Review of a minibinder against a bacterial PD(D/E)XK endonuclease domain-containing protein

The target is a bacterial protein containing a PD(D/E)XK endonuclease domain. Its site brings together two stretches of chain, a loop running into a strand and a short helix with its flanking loops.

Target sequence: MAKRSGVLIGTAGVYFVASQLAAQGFHAAPTFGNAPSVDILVGLPDGSATLSIQVKTTIQALRTRGRGKDKYPHHYEWDVGEKSAKLNRSDLFFAFVDLRRAEEKMPDVFIVPSKVIFRSFDKPYFKSGIKRRWRWHPEIETVSQFKNNWRIPRDYLRTKAKL

Starting minibinder, 88 residues: SDDDDDRERDERLLDEIYRLLWRARRAHEAGDEREAGRLLRRALRLARDLTARALARVVIYSEEVIGEEYPALRRAIRTLRRMLRERS

Predicted starting complex, target first:
């Protein structure tokens, strides 16, 4: 059996997030690589406001601490990348997805304003001859507020729509 | 300072409690109910020594990572929630 490619994993994440957005009453249009730094354009049904989503997908977001049989899940981790980590736009959000156990349960989506991600990388980075990996590794309680929280994009769009 | 020592102690307790809860889940998955029960009781005892803020973190971890798949885990999470309510 061929290995599941990173392209297919990323594509699965984009389709899943778009489907969830549609189920929540948004227009959701994947860009399919035609727009820099944007995977999904999102809008209210009447077209009065839009936002952009960049999707970050992994097959194992939970990272462990400890050794051997003393290992336990400790924090989340997603690759963000240098370009994405430097984006700080009020109309840009990240959607983080973990496809682990997707065949057993519906994946969770974490909707995070780009400001939050930008600030998480705005700290000094220790250089020890190793290139910075630009990975977001938040504690479990940090991300719980973003889990399947469709109010985050909805509140933004309604504020921008005015009236 | 004393506040830094309290925070450091809470972090150590959190790590130990997380380890115990996860091991208890693994023991349930393996059908070892006696070991799972022992680990859960120890985790709950340690949780009594946490500040309210640290206990809230244990509740979130339990809900997000450990889950309520097994009745004993569900009961332990319920107990943790009660402990948090009593302190807040």
């Amino acid at each position: 059996m061929a290995k599941r490619s990173g392209v297919l994993i990323g594509t699965a994440g984009v389709y899943f997030v778009a489907s969830q957005l549609a189920a929540q009453g948004f227009h959701a249009a994947p860009t399919f690589g035609n727009a820099p730094s944007v995977d999904i354009l999102v809008g209210l049904p009447d077209g009065s406001a839009t936002l952009s989503i960049q999707v970050k997908t992994t097959i194992q977001a939970l990272r462990t601490r400890g050794r051997g049989k003393d290992k336990y899940p400790h924090h989340y981790e997603w690759d963000v990348g240098e370009k994405s980590a430097k984006l700080n736009r009020s109309d840009l959000f990240f959607a983080f997805v973990d496809l682990r156990r997707a065949e057993e349960k519906m994946p969770d989506v974490f909707i995070v304003p780009s400001k939050v991600i930008f600030r998480s990388f705005d700290k000094p980075y220790f250089k020890s001859g190793i290139k910075r990996r630009w990975r977001w590794h938040p504690e479990i309680e940090t991300v719980s507020q973003f889990k399947n929280n469709w109010r985050i994009p909805r509140d933004y769009l309604r504020t921008k729509a005015k009236l | 300072s004393d506040d830094d020592d309290d925070r450091e102690r809470d972090e150590r307790l959190l790590d130990e409690i997380y380890r115990l809860l996860w091991r208890a889940r693994r023991a349930h998955e393996a059908g070892d109910e006696r070991e799972a029960g022992r680990l859960l009781r120890r985790a709950l005892r340690l949780a009594r020594d946490l500040t309210a803020r640290a206990l809230a973190r244990v509740v979130i971890y339990s809900e997000e990572v450990i889950g309520e798949e097994y009745p004993a885990l569900r009961r332990a999470i319920r107990t943790l929630r009660r402990m948090l309510r009593e302190r807040s």

The first target stretch runs from Lys69 to His74 and includes Asp70, Tyr72 and Pro73. The second runs from Glu139 to Lys147, with the hydrophobic Ile140 between the acidic Glu139 and Glu141. The binder meets them with its first and third helices.

All structures and outcomes here come from computed predictions, and none from measurement. Each trial makes substitutions in the best binder so far, called the reference, and they carry forward only if the variant improves on it.

Trial 1 puts glutamine in place of Asp15, aspartate in place of Trp22 and glutamine in place of Glu64. On the first helix, Asp15 forms a salt bridge with target Arg65 and a hydrogen bond with Tyr72, while Trp22 lies against target Tyr72 and Pro73. On the third, Glu64 touches target Ile140 and pairs with Lys147. Predicted affinity falls far below that of the reference. The variant has no reliable placement on the target, so its contacts cannot be read. Trading a broad aromatic ring for a small charged group is a plausible cause, but the substitutions also remove charges that formed salt bridges.

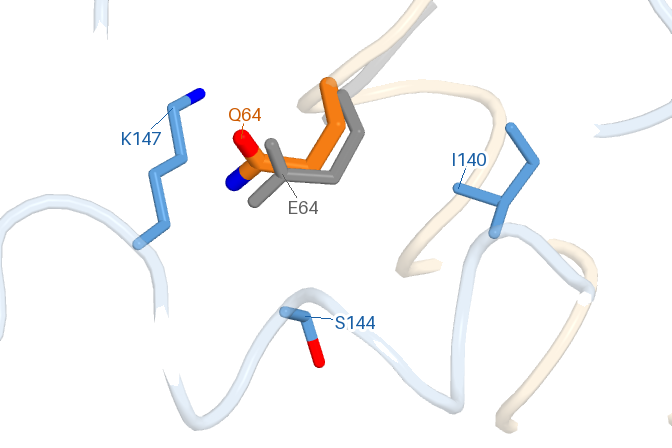
Glutamine in place of Glu64, overlaid on the earlier design's pose near target Ile140, Ser144 and Lys147, with the old side chain gray, the new one orange and target residues blue. Only one of the repeated predictions is pictured each time, with dashes for its possible hydrogen bonds; the text follows the consensus of the predictions, so the two can differ.

Trial 2 puts glutamate in place of Arg25, a first-helix residue close to the like charge of target Arg101. The substitution is predicted to weaken binding. Glu25 finds no lasting partner, although binder Tyr18 gains a hydrogen bond to target Glu141. Reversing the charge creates no salt bridge, and the contacts do not explain the loss.

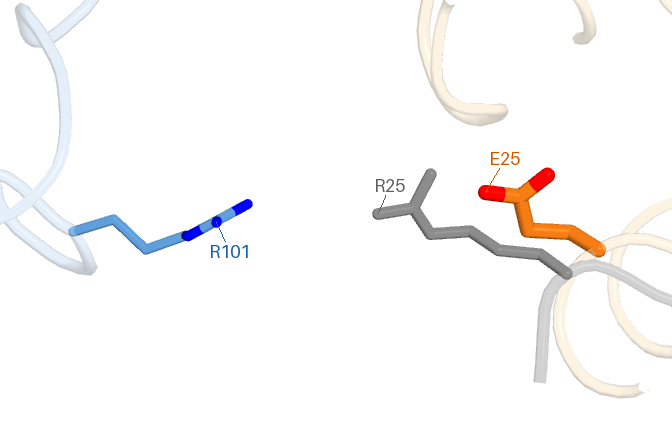
Glutamate in place of Arg25, shown with target Arg101.

Trial 3 puts lysine in place of Arg57 and valine in place of Tyr61, both on the third helix. Arg57 forms salt bridges with target Glu139 and Glu141. Tyr61 rests on target Pro73 and Ile140 and hydrogen bonds to the Pro73 backbone. The computed outcome for engagement of the target is a large loss. No dependable bound arrangement emerges. Valine lacks tyrosine's reach and hydroxyl, and lysine offers fewer hydrogen-bonding groups than arginine, so either could contribute.

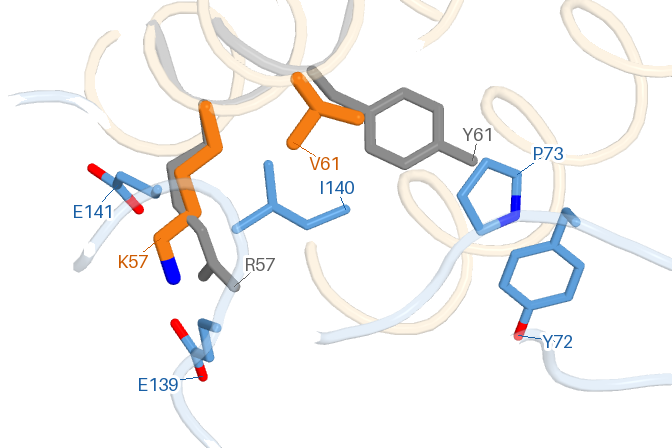
Lysine in place of Arg57 and valine in place of Tyr61, with target Tyr72, Pro73, Glu139, Ile140 and Glu141.

Trial 4 puts isoleucine in place of Leu46 on the second helix and tyrosine in place of Glu68 in a loop. Neither original residue keeps contact with the target. The variant's predicted affinity roughly matches that of the reference. The new side chains also stay off the interface, which probably explains the result, and the starting design remains the reference.

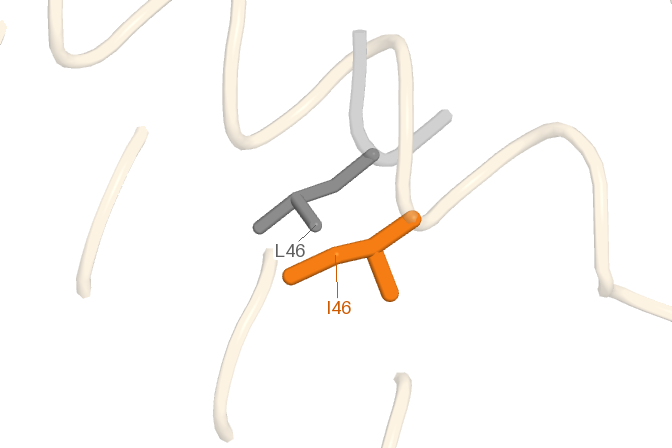
Isoleucine in place of Leu46, with no target residue near enough to draw.

Trial 5 puts lysine in place of Leu14, histidine in place of Asp15 and threonine in place of Leu46. Of these, only Asp15 engages the target, at Arg65 and Tyr72. Together the substitutions are predicted to strengthen binding, and this variant becomes the reference. From the first helix, Lys14 forms salt bridges with target Glu139 and Glu141. His15 gives up the salt bridge to target Arg65, keeps the hydrogen bond to Tyr72 and leans on His74. Thr46 has no partner, and binder Glu64 loses its contact with target Ile140. A positive charge beside two glutamates is the likeliest benefit, though the trial does not isolate it.

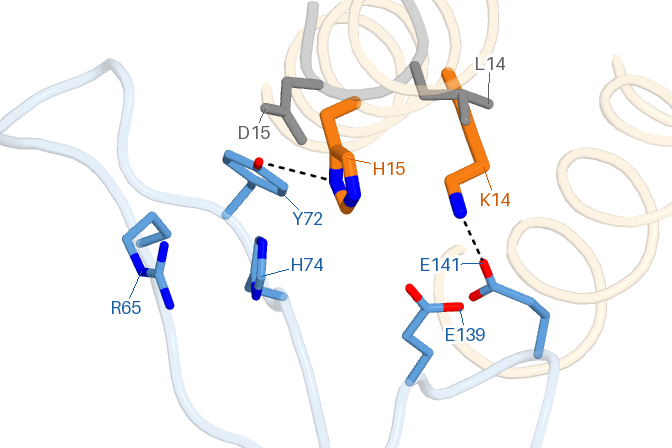
Histidine in place of Asp15 and lysine in place of Leu14, with target Arg65, Tyr72, His74, Glu139 and Glu141.

Trial 6 puts alanine in place of Lys14 and serine in place of Arg19. Lys14 bridges the target's two glutamates, while Arg19, further along the first helix, lies against target Asp70 and Tyr72 and forms a salt bridge with Asp70. The modelled result is a loss of binding strength. Ala14 no longer reaches the target, and Ser19 makes only a hydrogen bond to the Asp70 backbone. Added packing by binder His15 and Glu64 apparently cannot make up for the salt bridges lost at both positions.

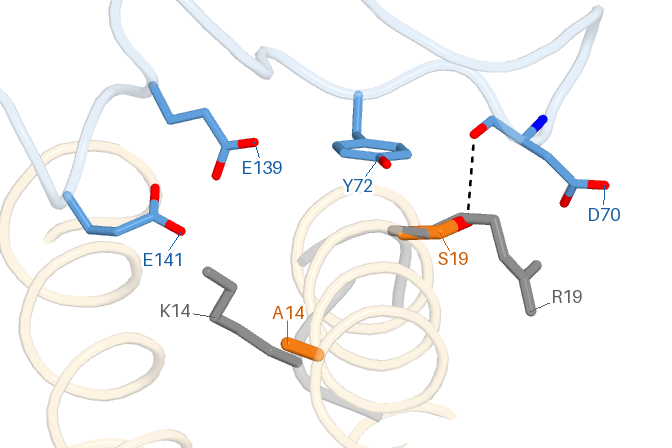
Serine in place of Arg19 and alanine in place of Lys14, with target Asp70, Tyr72, Glu139 and Glu141.

Trial 7 puts isoleucine in place of Arg19, the partner of target Asp70 and Tyr72, and tryptophan in place of Arg26, a first-helix residue with no regular partner. Predicted affinity decreases relative to the reference. Ile19 still touches both target residues but cannot form the salt bridge, and Trp26 adds no contact. Elsewhere, binder His15 shifts its packing from target His74 to Tyr72, and the third helix gains contacts with target Glu141 and Thr142. Both trials that remove Arg19 fare worse, suggesting that its charge matters, although neither changes it alone.

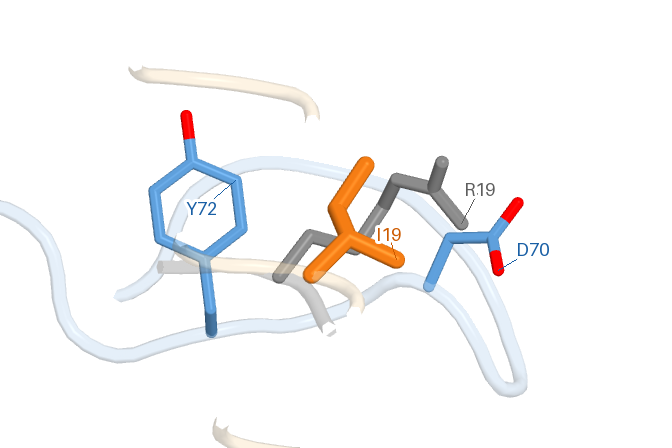
Isoleucine in place of Arg19, with target Asp70 and Tyr72.

Trial 8 puts lysine in place of Ile60 and alanine in place of Glu64 on the third helix. Ile60 sits against target Glu141, and Glu64 pairs with target Lys147. The substitutions leave predicted binding about unchanged. Lys60 touches Glu141 without forming a salt bridge, Ala64 only grazes target Ile140, Ser144 and Lys147, and binder Val65 loses contact with target Pro73. The bridge to Lys147 seems dispensable, unless the two substitutions offset each other.

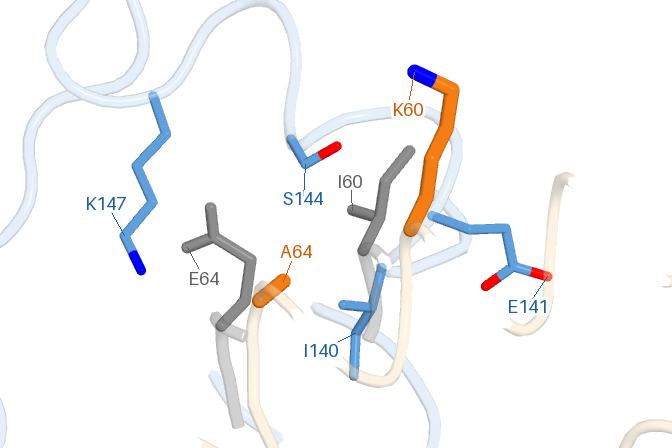
Alanine in place of Glu64 and lysine in place of Ile60, with target Ile140, Glu141, Ser144 and Lys147.

Trial 9 puts glutamine in place of His15, leucine in place of Trp22 and tyrosine in place of Arg23, all on the first helix. His15 contacts target Tyr72 and His74, Trp22 covers target Tyr72 and Pro73, and Arg23 pairs with target Asp70 while lying near the like charge of Lys69. The predicted effect on engagement is a large loss. The variant cannot be placed on the target with confidence. As in trial 1, losing the tryptophan's broad surface is a reasonable suspect, but both trials also introduce Gln15 and remove a salt-bridging residue elsewhere.

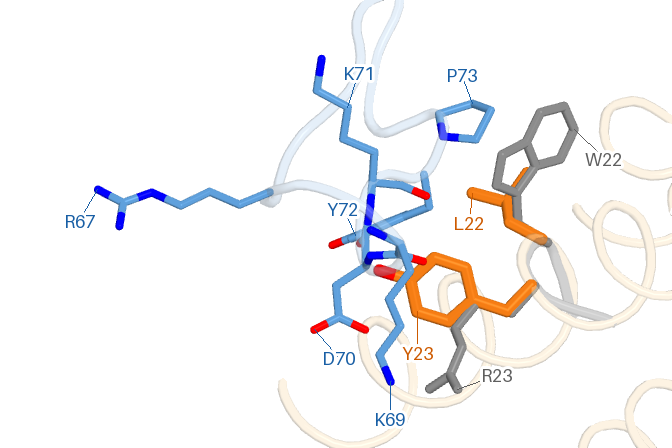
Leucine in place of Trp22 and tyrosine in place of Arg23, overlaid on the earlier design's pose, with target Arg67 and Lys69 through Pro73.

Trial 10 puts leucine in place of His28 on the first helix and valine in place of Ala47 on the second. Both positions lie outside the interface. Computed affinity stays about level with the reference. Neither new side chain engages the target, so the added hydrophobic bulk presumably has nothing to act on there.

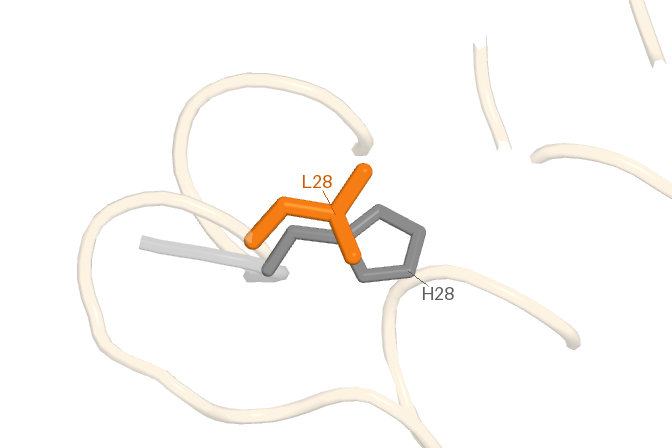
Leucine in place of His28, with no target residue close enough to show.

Trial 11 puts threonine in place of Ser88, the binder's C-terminal residue, which has no lasting target contact. The substitution is expected to leave binding essentially unchanged. Thr88 likewise has no partner, consistent with a conservative change away from the site.

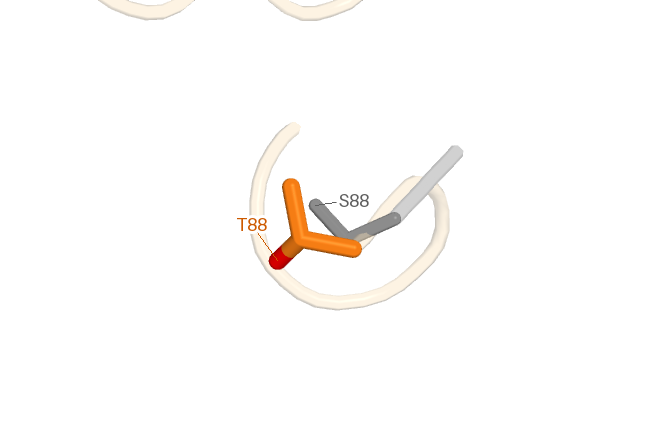
Threonine in place of Ser88, with no target residue within drawing range.

Trial 12 puts asparagine in place of Tyr18, which rests against target Tyr72 from the first helix. The computed outcome for engagement is an improvement, and the variant becomes the reference. Asn18 still touches Tyr72 and adds a hydrogen bond to target Glu141. Binder Arg57 gains a hydrogen bond to target Thr142, and binder Tyr61 now meets Glu141. The smaller polar side chain may let both helices settle better around that glutamate. Similar contacts appear separately in trials 2 and 7 without a net benefit, so overall fit may matter more than any one bond.

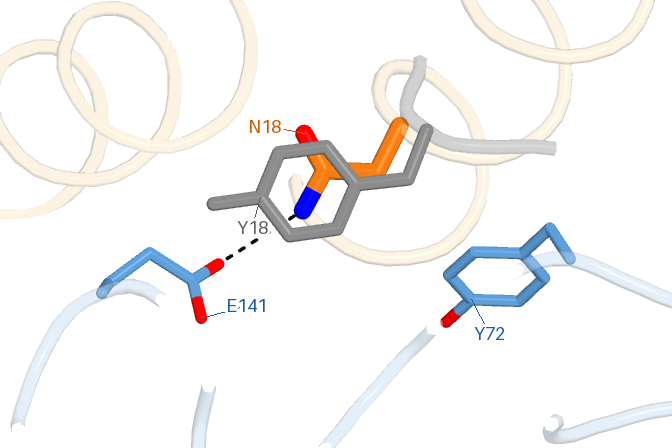
Asparagine in place of Tyr18, with target Tyr72 and Glu141.

Trial 13 puts tryptophan in place of His15 and leucine in place of Tyr61. In this reference, His15 lies against target Arg65 and hydrogen bonds to it and to Tyr72. Tyr61 bonds to the backbone of target Pro73 and touches Pro73, Ile140 and Glu141. Predicted affinity drops sharply relative to the reference. Trp15 lies against target Tyr72 and His74 without hydrogen bonds, and Leu61 keeps only target Ile140. Binder Asn18 leaves Tyr72 and Glu141 for the Pro73 backbone. Together with trial 3, this suggests that Tyr61 ties the two target stretches together, though the bulk of Trp15 may share the blame.

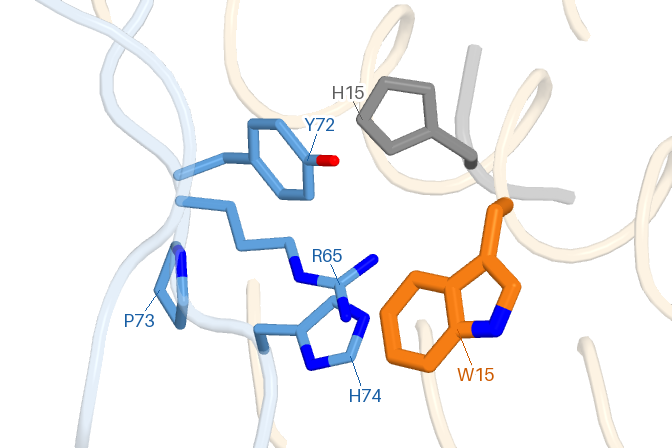
Tryptophan in place of His15, with target Arg65, Tyr72, Pro73 and His74.

Trial 14 puts arginine in place of both Glu11 and Glu63. Glu11, on the first helix, sits near the like charge of target Glu139, while Glu63, on the third, has no regular partner. The substitutions are predicted to strengthen binding, and both pass into the reference. Arg11 makes no lasting contact, Arg63 only brushes target Ser144, and binder His15 loses its hydrogen bond to target Tyr72. With no new salt bridge from either arginine, the gain plausibly reflects less repulsion and a more positive surface near the target's glutamates. The two contributions cannot be separated.

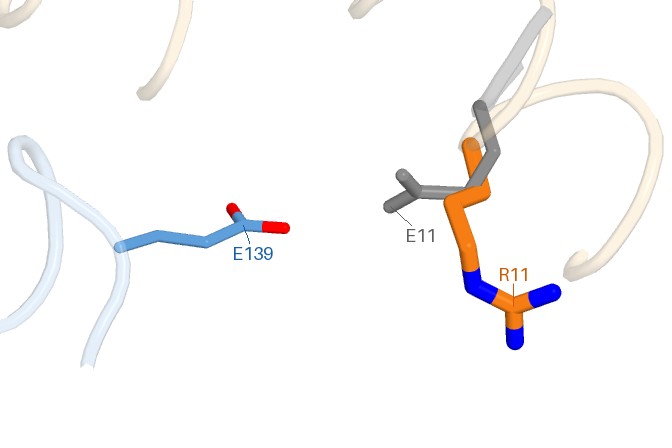
Arginine in place of Glu11, shown with target Glu139.

Trial 15 puts aspartate in place of His15, which now rests on target His74, and threonine in place of Ile60, which touches target Glu141. The modelled outcome is no appreciable change in binding, and the reference stands. Asp15 forms a salt bridge with target Arg65 and a hydrogen bond with His74, but lies near the like charge of Glu139, so attraction and repulsion may cancel. Thr60 preserves the Glu141 contact.

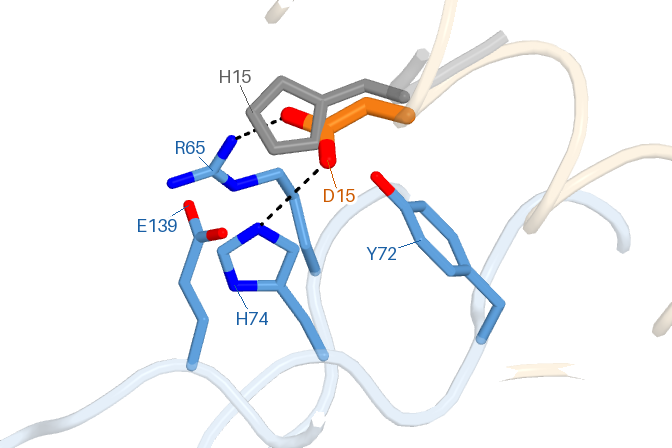
Aspartate in place of His15, with target Arg65, Tyr72, His74 and Glu139.

The best design overall is the variant from trial 14, which differs from the start by Arg11, Lys14, His15, Asn18, Thr46 and Arg63. It is predicted to bind far better than the starting design, and its interface is modelled with confidence.

Final sequence: SDDDDDRERDRRLKHEINRLLWRARRAHEAGDEREAGRLLRRALRTARDLTARALARVVIYSREVIGEEYPALRRAIRTLRRMLRERS

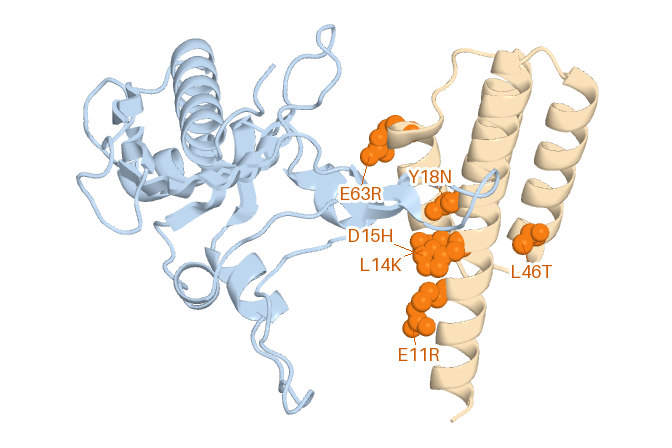
The whole final complex, with the target pale blue, the binder pale orange and the side chains that differ from the start as orange spheres.

The predictions favor a binder that lays aromatic side chains around target Tyr72 and Pro73. Binder Trp22 covers both and hydrogen bonds to the backbone of target Lys71. Binder Tyr61 bonds to the Pro73 backbone and reaches across to Glu141, with the hydrophobic Val65 alongside on target Pro73 and Ile140. Every variant lacking Trp22 or Tyr61 fares far worse, always in company with other substitutions, so smaller side chains are best avoided at both.

Around that center, the predictions favor positive charge facing the target's acids: binder Lys14 and Arg57 at target Glu139 and Glu141, and binder Arg19 and Arg23 near target Asp70, with Arg23 holding that salt bridge in the final model. They prefer the small polar asparagine to tyrosine at binder position 18, and arginines to glutamates at 11 and 63 taken together. Stripping these positive charges or reversing the charge of binder Arg25 is best avoided. Binder position 15 accepts histidine or aspartate, positions 60 and 64 appear tolerant, and substitutions made only outside the interface, with no nearby target charge, bring little predicted change.